User: The target is (S)-norcoclaurine synthase from Asteroideae, and each chain is numbered sequentially, nanobody included.

Target sequence: MFGSLSEEVEVKVSADKAWQLYGTIKLGEIAAKHTLEHIDVIEGDGGVGTIIKVTFKPGSRVSYCKEKFTMIDNDKMVREVEIIEGGYLDFGFTLYRIRIEVKDNPNDETGSSCVVKMTIEYEVKEEAADNTSLATIEPFVVLMKFANEHLLSST

Starting nanobody: DVQLVESGGGLVQAGGSLGLSCAASGTISDINLMGWYRQAPGKQREMVATSILGDILRYADSAKGRFTISRDNAKNTVYLQMNSLKPEDTAVYYCNYKELSYAMQQGEYWGQGTQVTVSS

Backbone model:
């Protein structure tokens, strides 16, 4: 069974500035400061095909996952990342994709603010349908909180 | 493990007010969500209000303007102030705790529930 969840947040920085963080592996550095133990680059240089290993804090039920950067469009300010090992895949998920989008704020013609949207798309085996509730947007709301605080403090 | 202890439920007349509290104890994560869900007989459990770290607040449409969620981070306690109560608010109210990390929910816990009954 397929599902999708998303959340949008306005940020009082330009889309270009937000994209320098959200569009690159630097977002992982924010996560490593606040919400996980560390991130290691397994393969690649931050472009499409890059694989990272995400290690969660000690005592976590899920200890790690590996993510692959599957699409990056710098002109449209959209990128996608897929879990390829561990994490939700251990709970009957056959797809878990994260989409990150930065857009100009339609209500702000000065270009001094933008909108960030994070989307998860997932597919769960029918026999694991009870695990669908594990897919929630709140972890990404937390990530956006810390990332946006960083963007605003560096203005 | 996290344990949740709810209190504050009861019987109240329509138009009245009631305050709920939920204290979390045990292994409390640095990054978490605490919130309130409710379930009326024969209905699905639904979100009422949530608080991430006391900062990010979310409300169901049915709660906006009448209910206020607040949080005491030092006590790991979340509160729900319910005003202008209606018979439709009658339900069992459950405290929810989610352990959050980067891109992942690490665990989820529920309280035993507290009955709220709003009489006409």
């Amino acid at each position: 069974m397929f599902g999708s969840l998303s959340e949008e947040v306005e940020v009082k920085v330009s889309a270009d500035k937000a994209w320098q963080l959200y569009g690159t592996i630097k977002l992982g550095e924010i996560a490593a400061k606040h919400t996980l133990e560390h991130i290691d680059v397994i393969e690649g240089d931050g472009g499409v095909g890059t694989i990272i290993k995400v290690t969660f804090k000690p005592g976590s039920r899920v200890s790690y996952c590996k993510e692959k950067f599957t699409m990056i469009d710098n002109d449209k300010m959209v990128r996608e990342v897929e879990i390829i090992e561990g994490g939700y895949l251990d709970f009957g998920f056959t797809l878990y994709r994260i989409r990150i989008e930065v857009k100009d704020n339609p209500n702000d013609e000065t270009g001094s603010s933008c909108v960030v949207k994070m989307t998860i798309e997932y597919e769960v085996k029918e026999e694991a349908a009870d695990n669908t509730s594990l897919a929630t947007i709140e972890p990404f709301v937390v990530l956006m909180k810390f990332a946006n605080e960083h963007l605003l403090s560096s203005t | 493990d996290v344990q949740l202890v709810e209190s504050g439920g009861g019987l109240v007349q329509a138009g009245g007010s009631l305050g709920l509290s939920c204290a979390a104890s045990g292994t409390i994560s640095d990054i978490n969500l605490m919130g309130w869900y409710r379930q009326a007989p024969g209905k699905q459990r639904e979100m009422v209000a949530t608080s991430i770290l006391g900062d990010i607040l979310r409300y169901a449409d049915s709660a906006k303007g009448r209910f206020t969620i607040s949080r005491d981070n030092a006590k790991n306690t979340v509160y729900l102030q319910m005003n202008s109560l209606k018979p439709e608010d009658t339900a069992v109210y459950y405290c929810n705790y989610k352990e959050l990390s980067y891109a992942m929910q690490q665990g989820e816990y529920w309280g035993q529930g507290t009955q709220v009954t709003v009489s006409s």

Expert: All structures and binding outcomes here come from computer prediction, not measurement.

User: What does I52H+R58Y+L100F+Y102P do to the nanobody?

Expert: It is predicted to be strongly deleterious, with no reliable pose. In the reference, the starting nanobody, Y102 of CDR3 sits among target A31, L36, V54 and L143 and hydrogen-bonds to T35 and E67. Proline cannot supply that ring or hydroxyl, and R58Y removes a salt bridge to target E138, but no swap can be singled out.

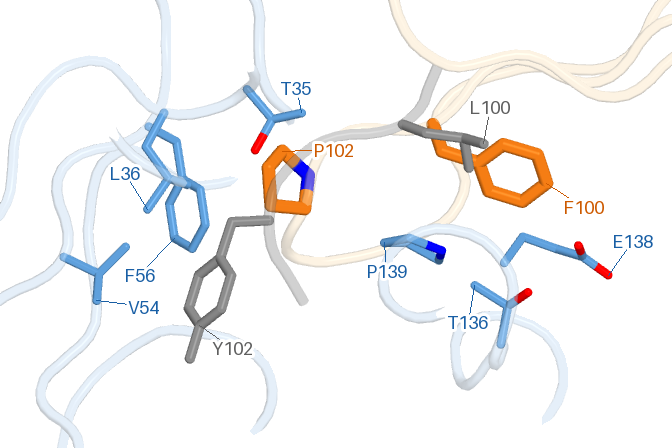
Y102P and L100F near target T35, L36 and E138, with old side chains gray, new ones orange and target residues blue. In every panel, a dashed line is a polar contact in that particular model; some don't hold up in repeat predictions, and the text doesn't count them.

User: And I52K+L53F+L100R+Y102Q?

Expert: This mutant underperforms badly in silico and cannot be placed with confidence. Binder I52 originally touches target V141 and V142, and L100 touches P139. Putting charges on these greasy contacts while losing the Y102 ring is plausibly costly.

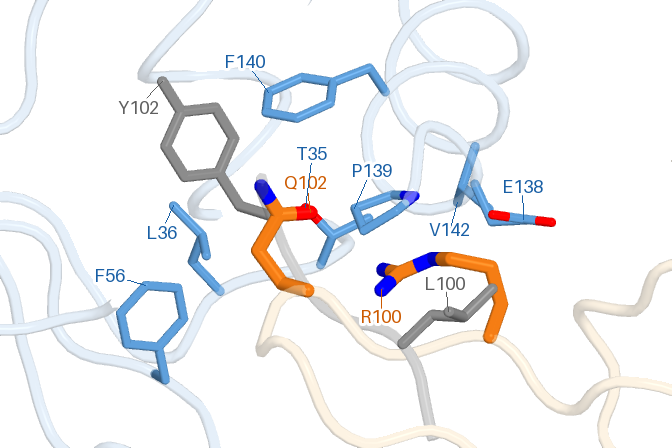
Y102Q and L100R near target L36, F56 and E138.

User: What about I56V+K98Y+S101A+Y102F?

Expert: The prediction is strongly deleterious, again without a trustworthy pose. Phenylalanine keeps the ring at binder 102 but lacks the hydroxyl to bond with target E67, and K98Y gives up a salt bridge to target E138. Either could matter, as could the other swaps.

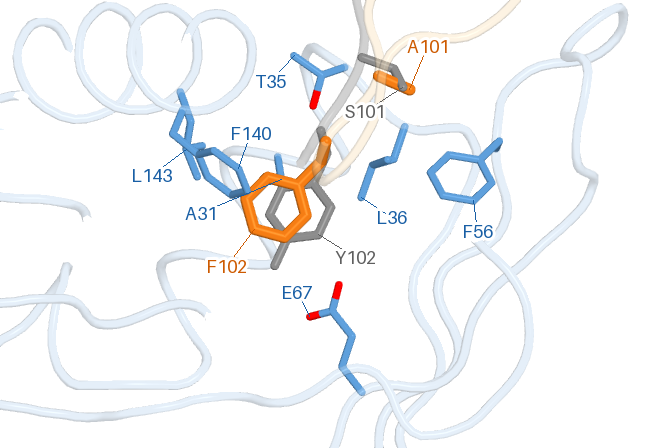
Y102F and S101A near target T35, F56 and E67.

User: How does I31Y+Q106R fare?

Expert: It underperforms by a wide margin in silico, and its placement is uncertain. I31 in CDR1 normally rests on target T35, V142 and F146, where tyrosine may be too bulky. Binder Q106 hydrogen-bonds to the backbone of target R61, so arginine there could face a like charge.

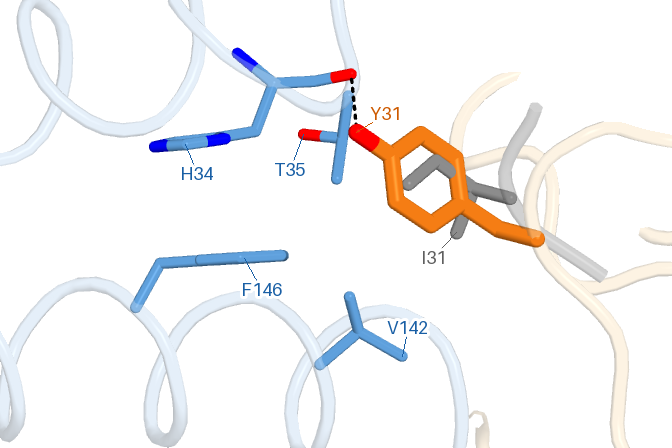
I31Y near target T35, V142 and F146.

User: And I31A+L33R+I56V+Q105K?

Expert: These are predicted to be highly deleterious together, leaving no dependable pose. The mutant trims or replaces hydrophobic side chains touching target V142, E138 and V141, and adds a charge where binder Q105 only grazes the surface. The cause is unresolved.

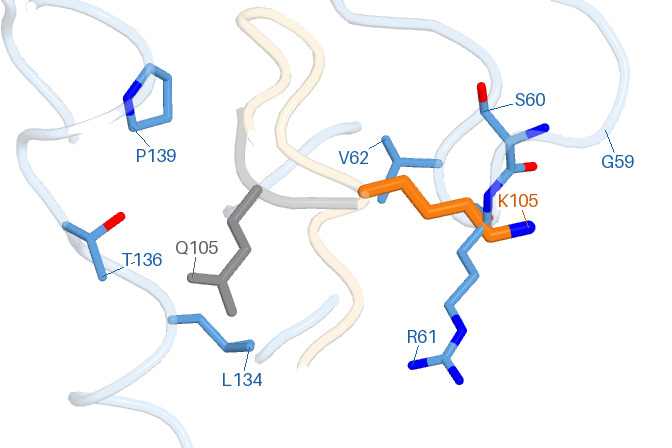
Q105K, laid onto the earlier design's pose, near target R61, L134 and P139.

User: What does L100F do alone?

Expert: It is predicted to be neutral, so the reference stays. The ring keeps leucine's contacts with target E138 and P139 and reaches T136, while binder K98 loses its salt bridge. Gains and losses may cancel.

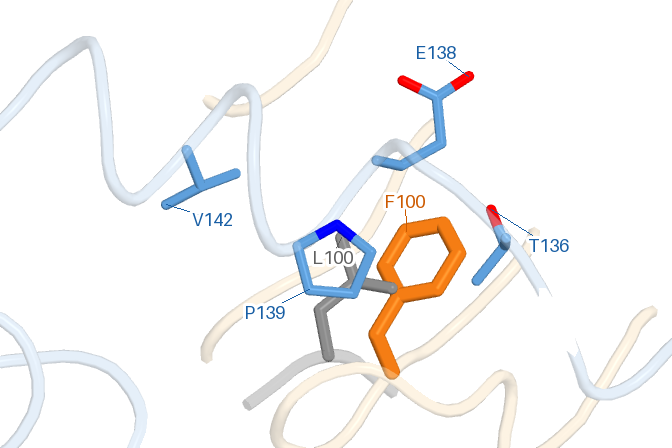
L100F near target T136, E138 and P139.

User: And L53T, in CDR2?

Expert: It outperforms the reference in silico and replaces it. Leucine leans on target K145, whereas threonine has no lasting contact, and binder D55 now lies against that lysine. A smaller neighbor may let D55 settle, though the contacts explain little.

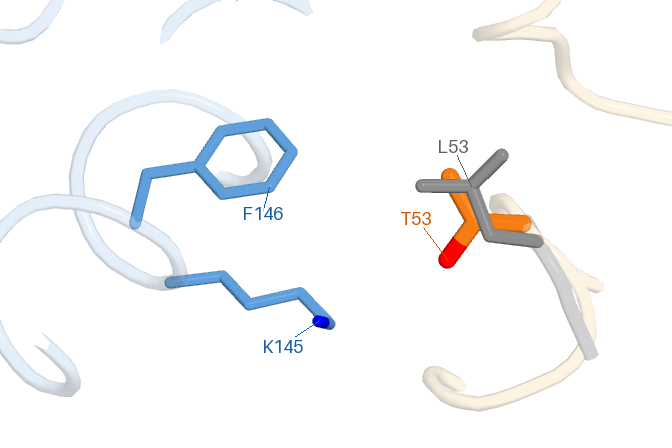
L53T near target K145 and F146.

User: What happens with I31L+I52A+D55E+S101T?

Expert: The mutant is predicted to be strongly deleterious. Binder L31 keeps target T35 but loses V142 and F146, A52 hardly reaches the surface, and E55 drops the salt bridge to K145. Binder T101 trades target F56 and a hydrogen bond to T35 for S60. Even conservative swaps seem to loosen this fit when combined.

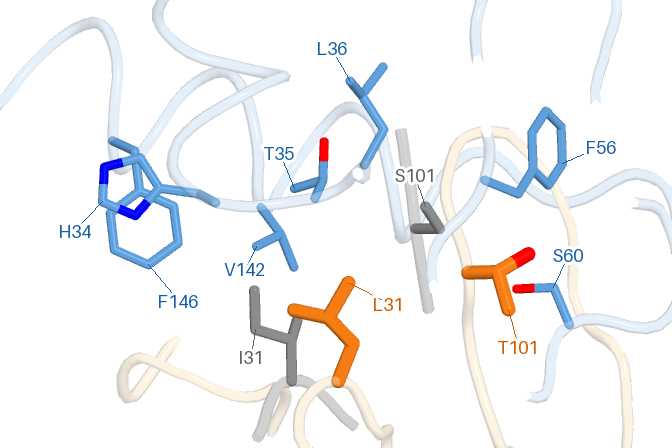
I31L and S101T near target T35, F56 and V142.

User: What about G107P?

Expert: It underperforms heavily in silico. Both residues merely brush target R61, but contacts rearrange elsewhere, with binder I31 leaving target T35 and L100 leaving P139. Proline's rigid backbone may distort CDR3.

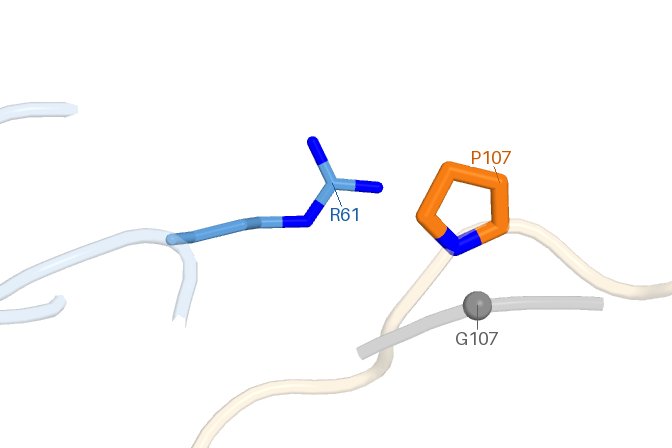
G107P near target R61, with the old binder laid onto the new pose.

User: And T53S+Q106R?

Expert: The pair is predicted to be deleterious. Binder S53 only skims target K145. R106 gives up glutamine's hydrogen bonds to the backbone of target R61 and V62, reaching S133 and L134 instead, and the pose shifts. Its charge sits near R61, so repulsion may contribute.

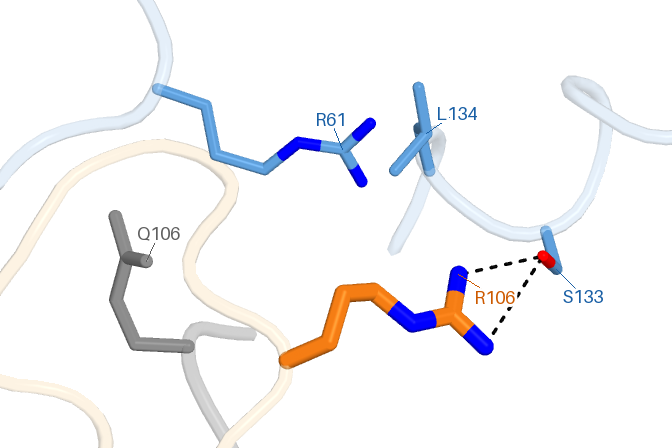
Q106R near target R61, S133 and L134, with the old binder laid onto the new pose.

User: How about R58N+L100Y+S101A+M104I?

Expert: It underperforms severely in silico, with no credible pose. Binder R58 can no longer pair with target E138, and branched isoleucine may fit poorly where flexible M104 lies against target F56, V62 and Y88. Their separate effects are unknown.

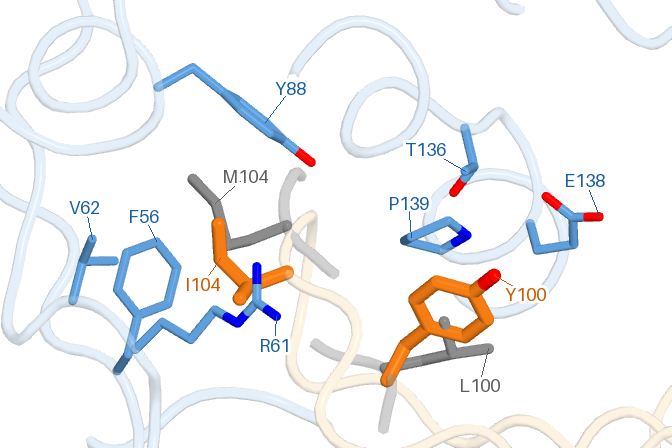
M104I and L100Y near target F56, Y88 and E138.

User: What does K98R+A103L do?

Expert: It is predicted to be beneficial and becomes the reference. Binder R98 keeps the salt bridge to target E138 and also packs against it. Where alanine touches only target F140, L103 adds F56, I83, Y88 and Y96, plus a backbone hydrogen bond to Y88. Filling this hydrophobic pocket is a likely reason, though neither swap is tested alone.

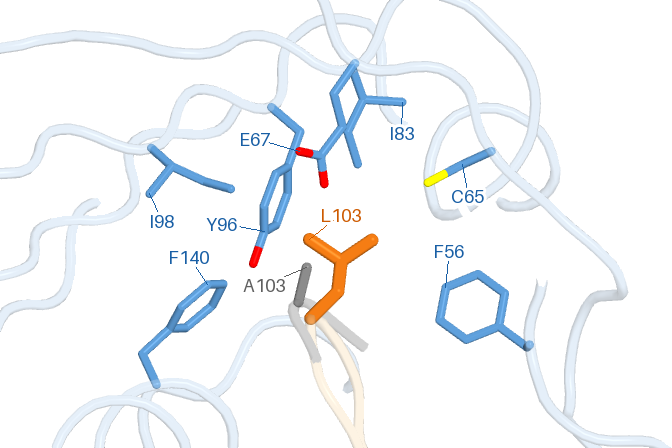
A103L among target F56, I83, Y96 and F140.

User: And T53Y+I56V?

Expert: This mutant underperforms in silico. Binder Y53 reaches target F146, but the shorter V56 loses V141 and K145, and binder I31 lets go of V142 and F146. The new contact apparently fails to offset those losses.

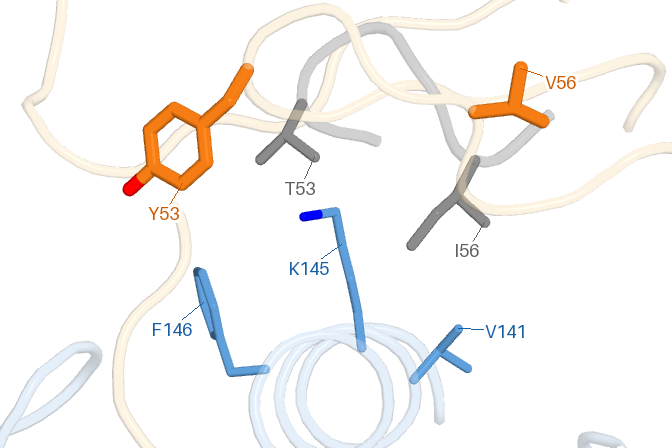
I56V and T53Y near target V141, K145 and F146.

User: What about R98D?

Expert: The swap is predicted to be strongly deleterious. Arginine pairs with target E138, while aspartate makes no stable contact. It probably both removes an attraction and brings an unwelcome negative charge near that glutamate.

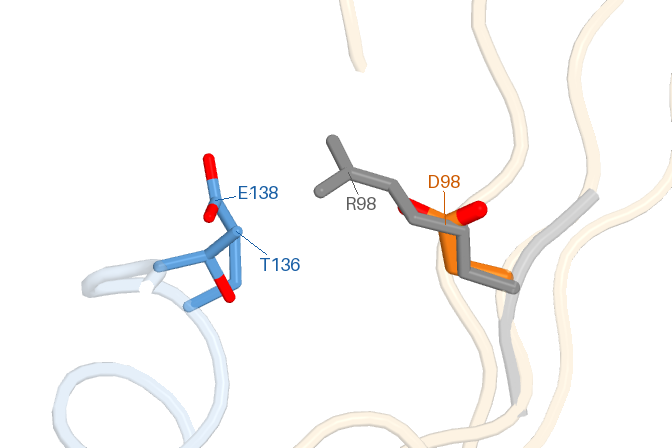
R98D near target T136 and E138.

User: And T53Y+L100F+Q105S+Q106E?

Expert: The combination outperforms the reference in silico and takes its place. Binder Y53, now with I56 intact, lies on target V142, K145 and F146, and F100 reaches T136. S105 adds hydrogen bonds to the backbone of target L134. E106 retains a hydrogen bond to the backbone of target R61 and gains a salt bridge with its side chain. Charge pairing plausibly helps, but the credit cannot be divided.

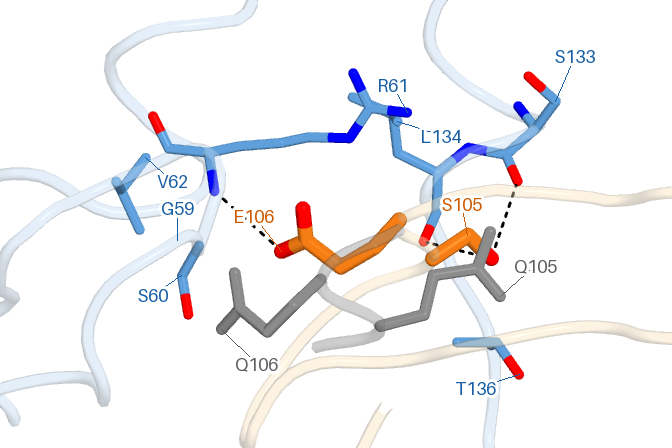
Q105S and Q106E near target S60, R61 and L134.

User: What does E106S do?

Expert: It is predicted to be highly deleterious. Serine barely reaches target R61, losing the salt bridge, hydrogen bond and packing on S60. Binder Y102 and L103 also shed contacts, suggesting that glutamate steadies the loop.

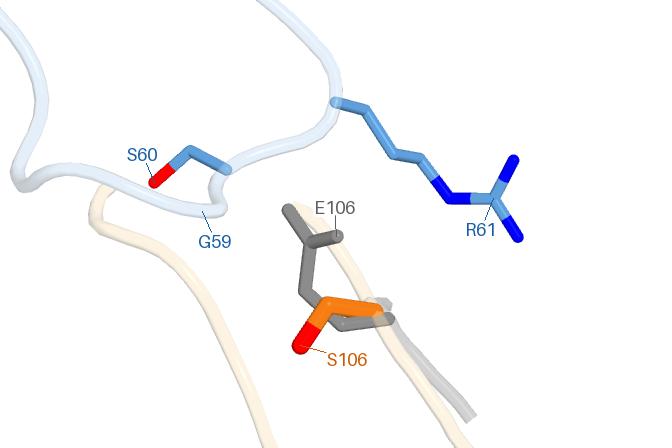
E106S near target S60 and R61.

User: And E106G?

Expert: It also underperforms sharply in silico. The same bonds to target R61 vanish, and binder Y102 slips from target A31 and E67. Together with serine, this suggests that the position needs enough reach to engage R61.

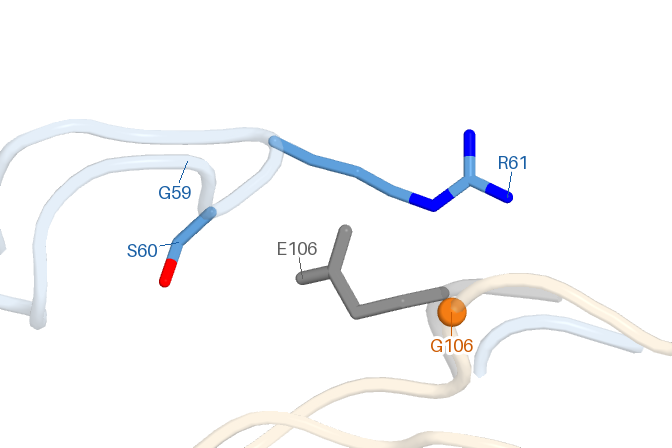
E106G near target G59, S60 and R61.

User: What about S101A?

Expert: The prediction is deleterious. Serine sits against target F56, which alanine only grazes, and neighboring binder Y102 loses target A31 and T35. The hydroxyl may help position the loop.

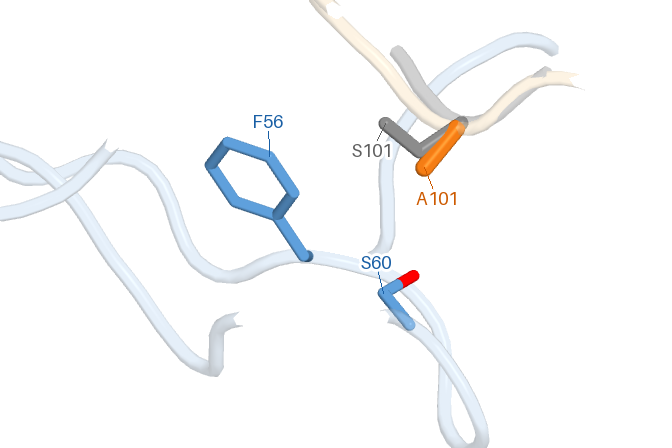
S101A near target F56 and S60.

User: Which design is best overall?

Expert: The one carrying L53Y+K98R+L100F+A103L+Q105S+Q106E relative to the start, which it far outperforms in silico, with a confidently predicted interface.

Final nanobody: DVQLVESGGGLVQAGGSLGLSCAASGTISDINLMGWYRQAPGKQREMVATSIYGDILRYADSAKGRFTISRDNAKNTVYLQMNSLKPEDTAVYYCNYREFSYLMSEGEYWGQGTQVTVSS

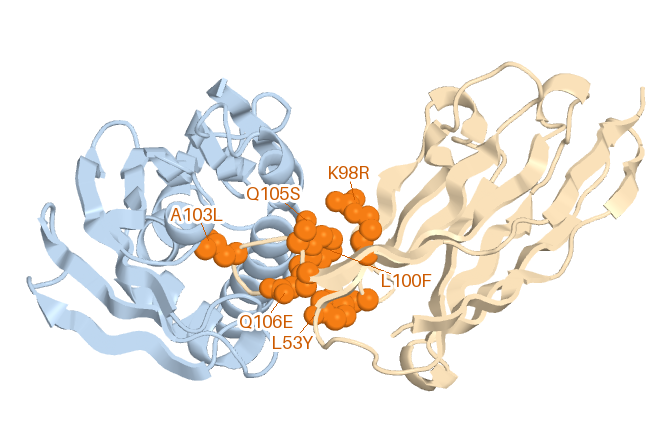
The final complex, with the target pale blue, the binder pale orange and side chains that differ from the start as orange spheres.

User: What does this target want from a binder?

Expert: The predictions favor a CDR3 that fills the hydrophobic pocket around target F56 and Y88, using binder Y102, L103 and M104, with Y102 also hydrogen-bonding to target E67. Tyrosine's importance is inferred, since it is only replaced alongside other swaps. Around that core, they favor serine at binder 101, glycine at 107, S105 against the backbone of target L134 and, most clearly, glutamate at 106 facing target R61. Leucine or phenylalanine suits binder 100.

Along target V141 to F146, the favored design has hydrophobic I31, I52, Y53 and I56, though the value of Y53 depends on context. Its D55 pairs with target K145, D30 with K57, and R58 with E7 and E138. Binder 98 stays basic, although its salt bridge is not evident in the final pose.

The predictions disfavor aspartate at binder 98, alanine at 101, tiny residues at 106 and proline at 107. Arginine at 106 and trimming the isoleucines also look risky, though that evidence comes only from combined swaps.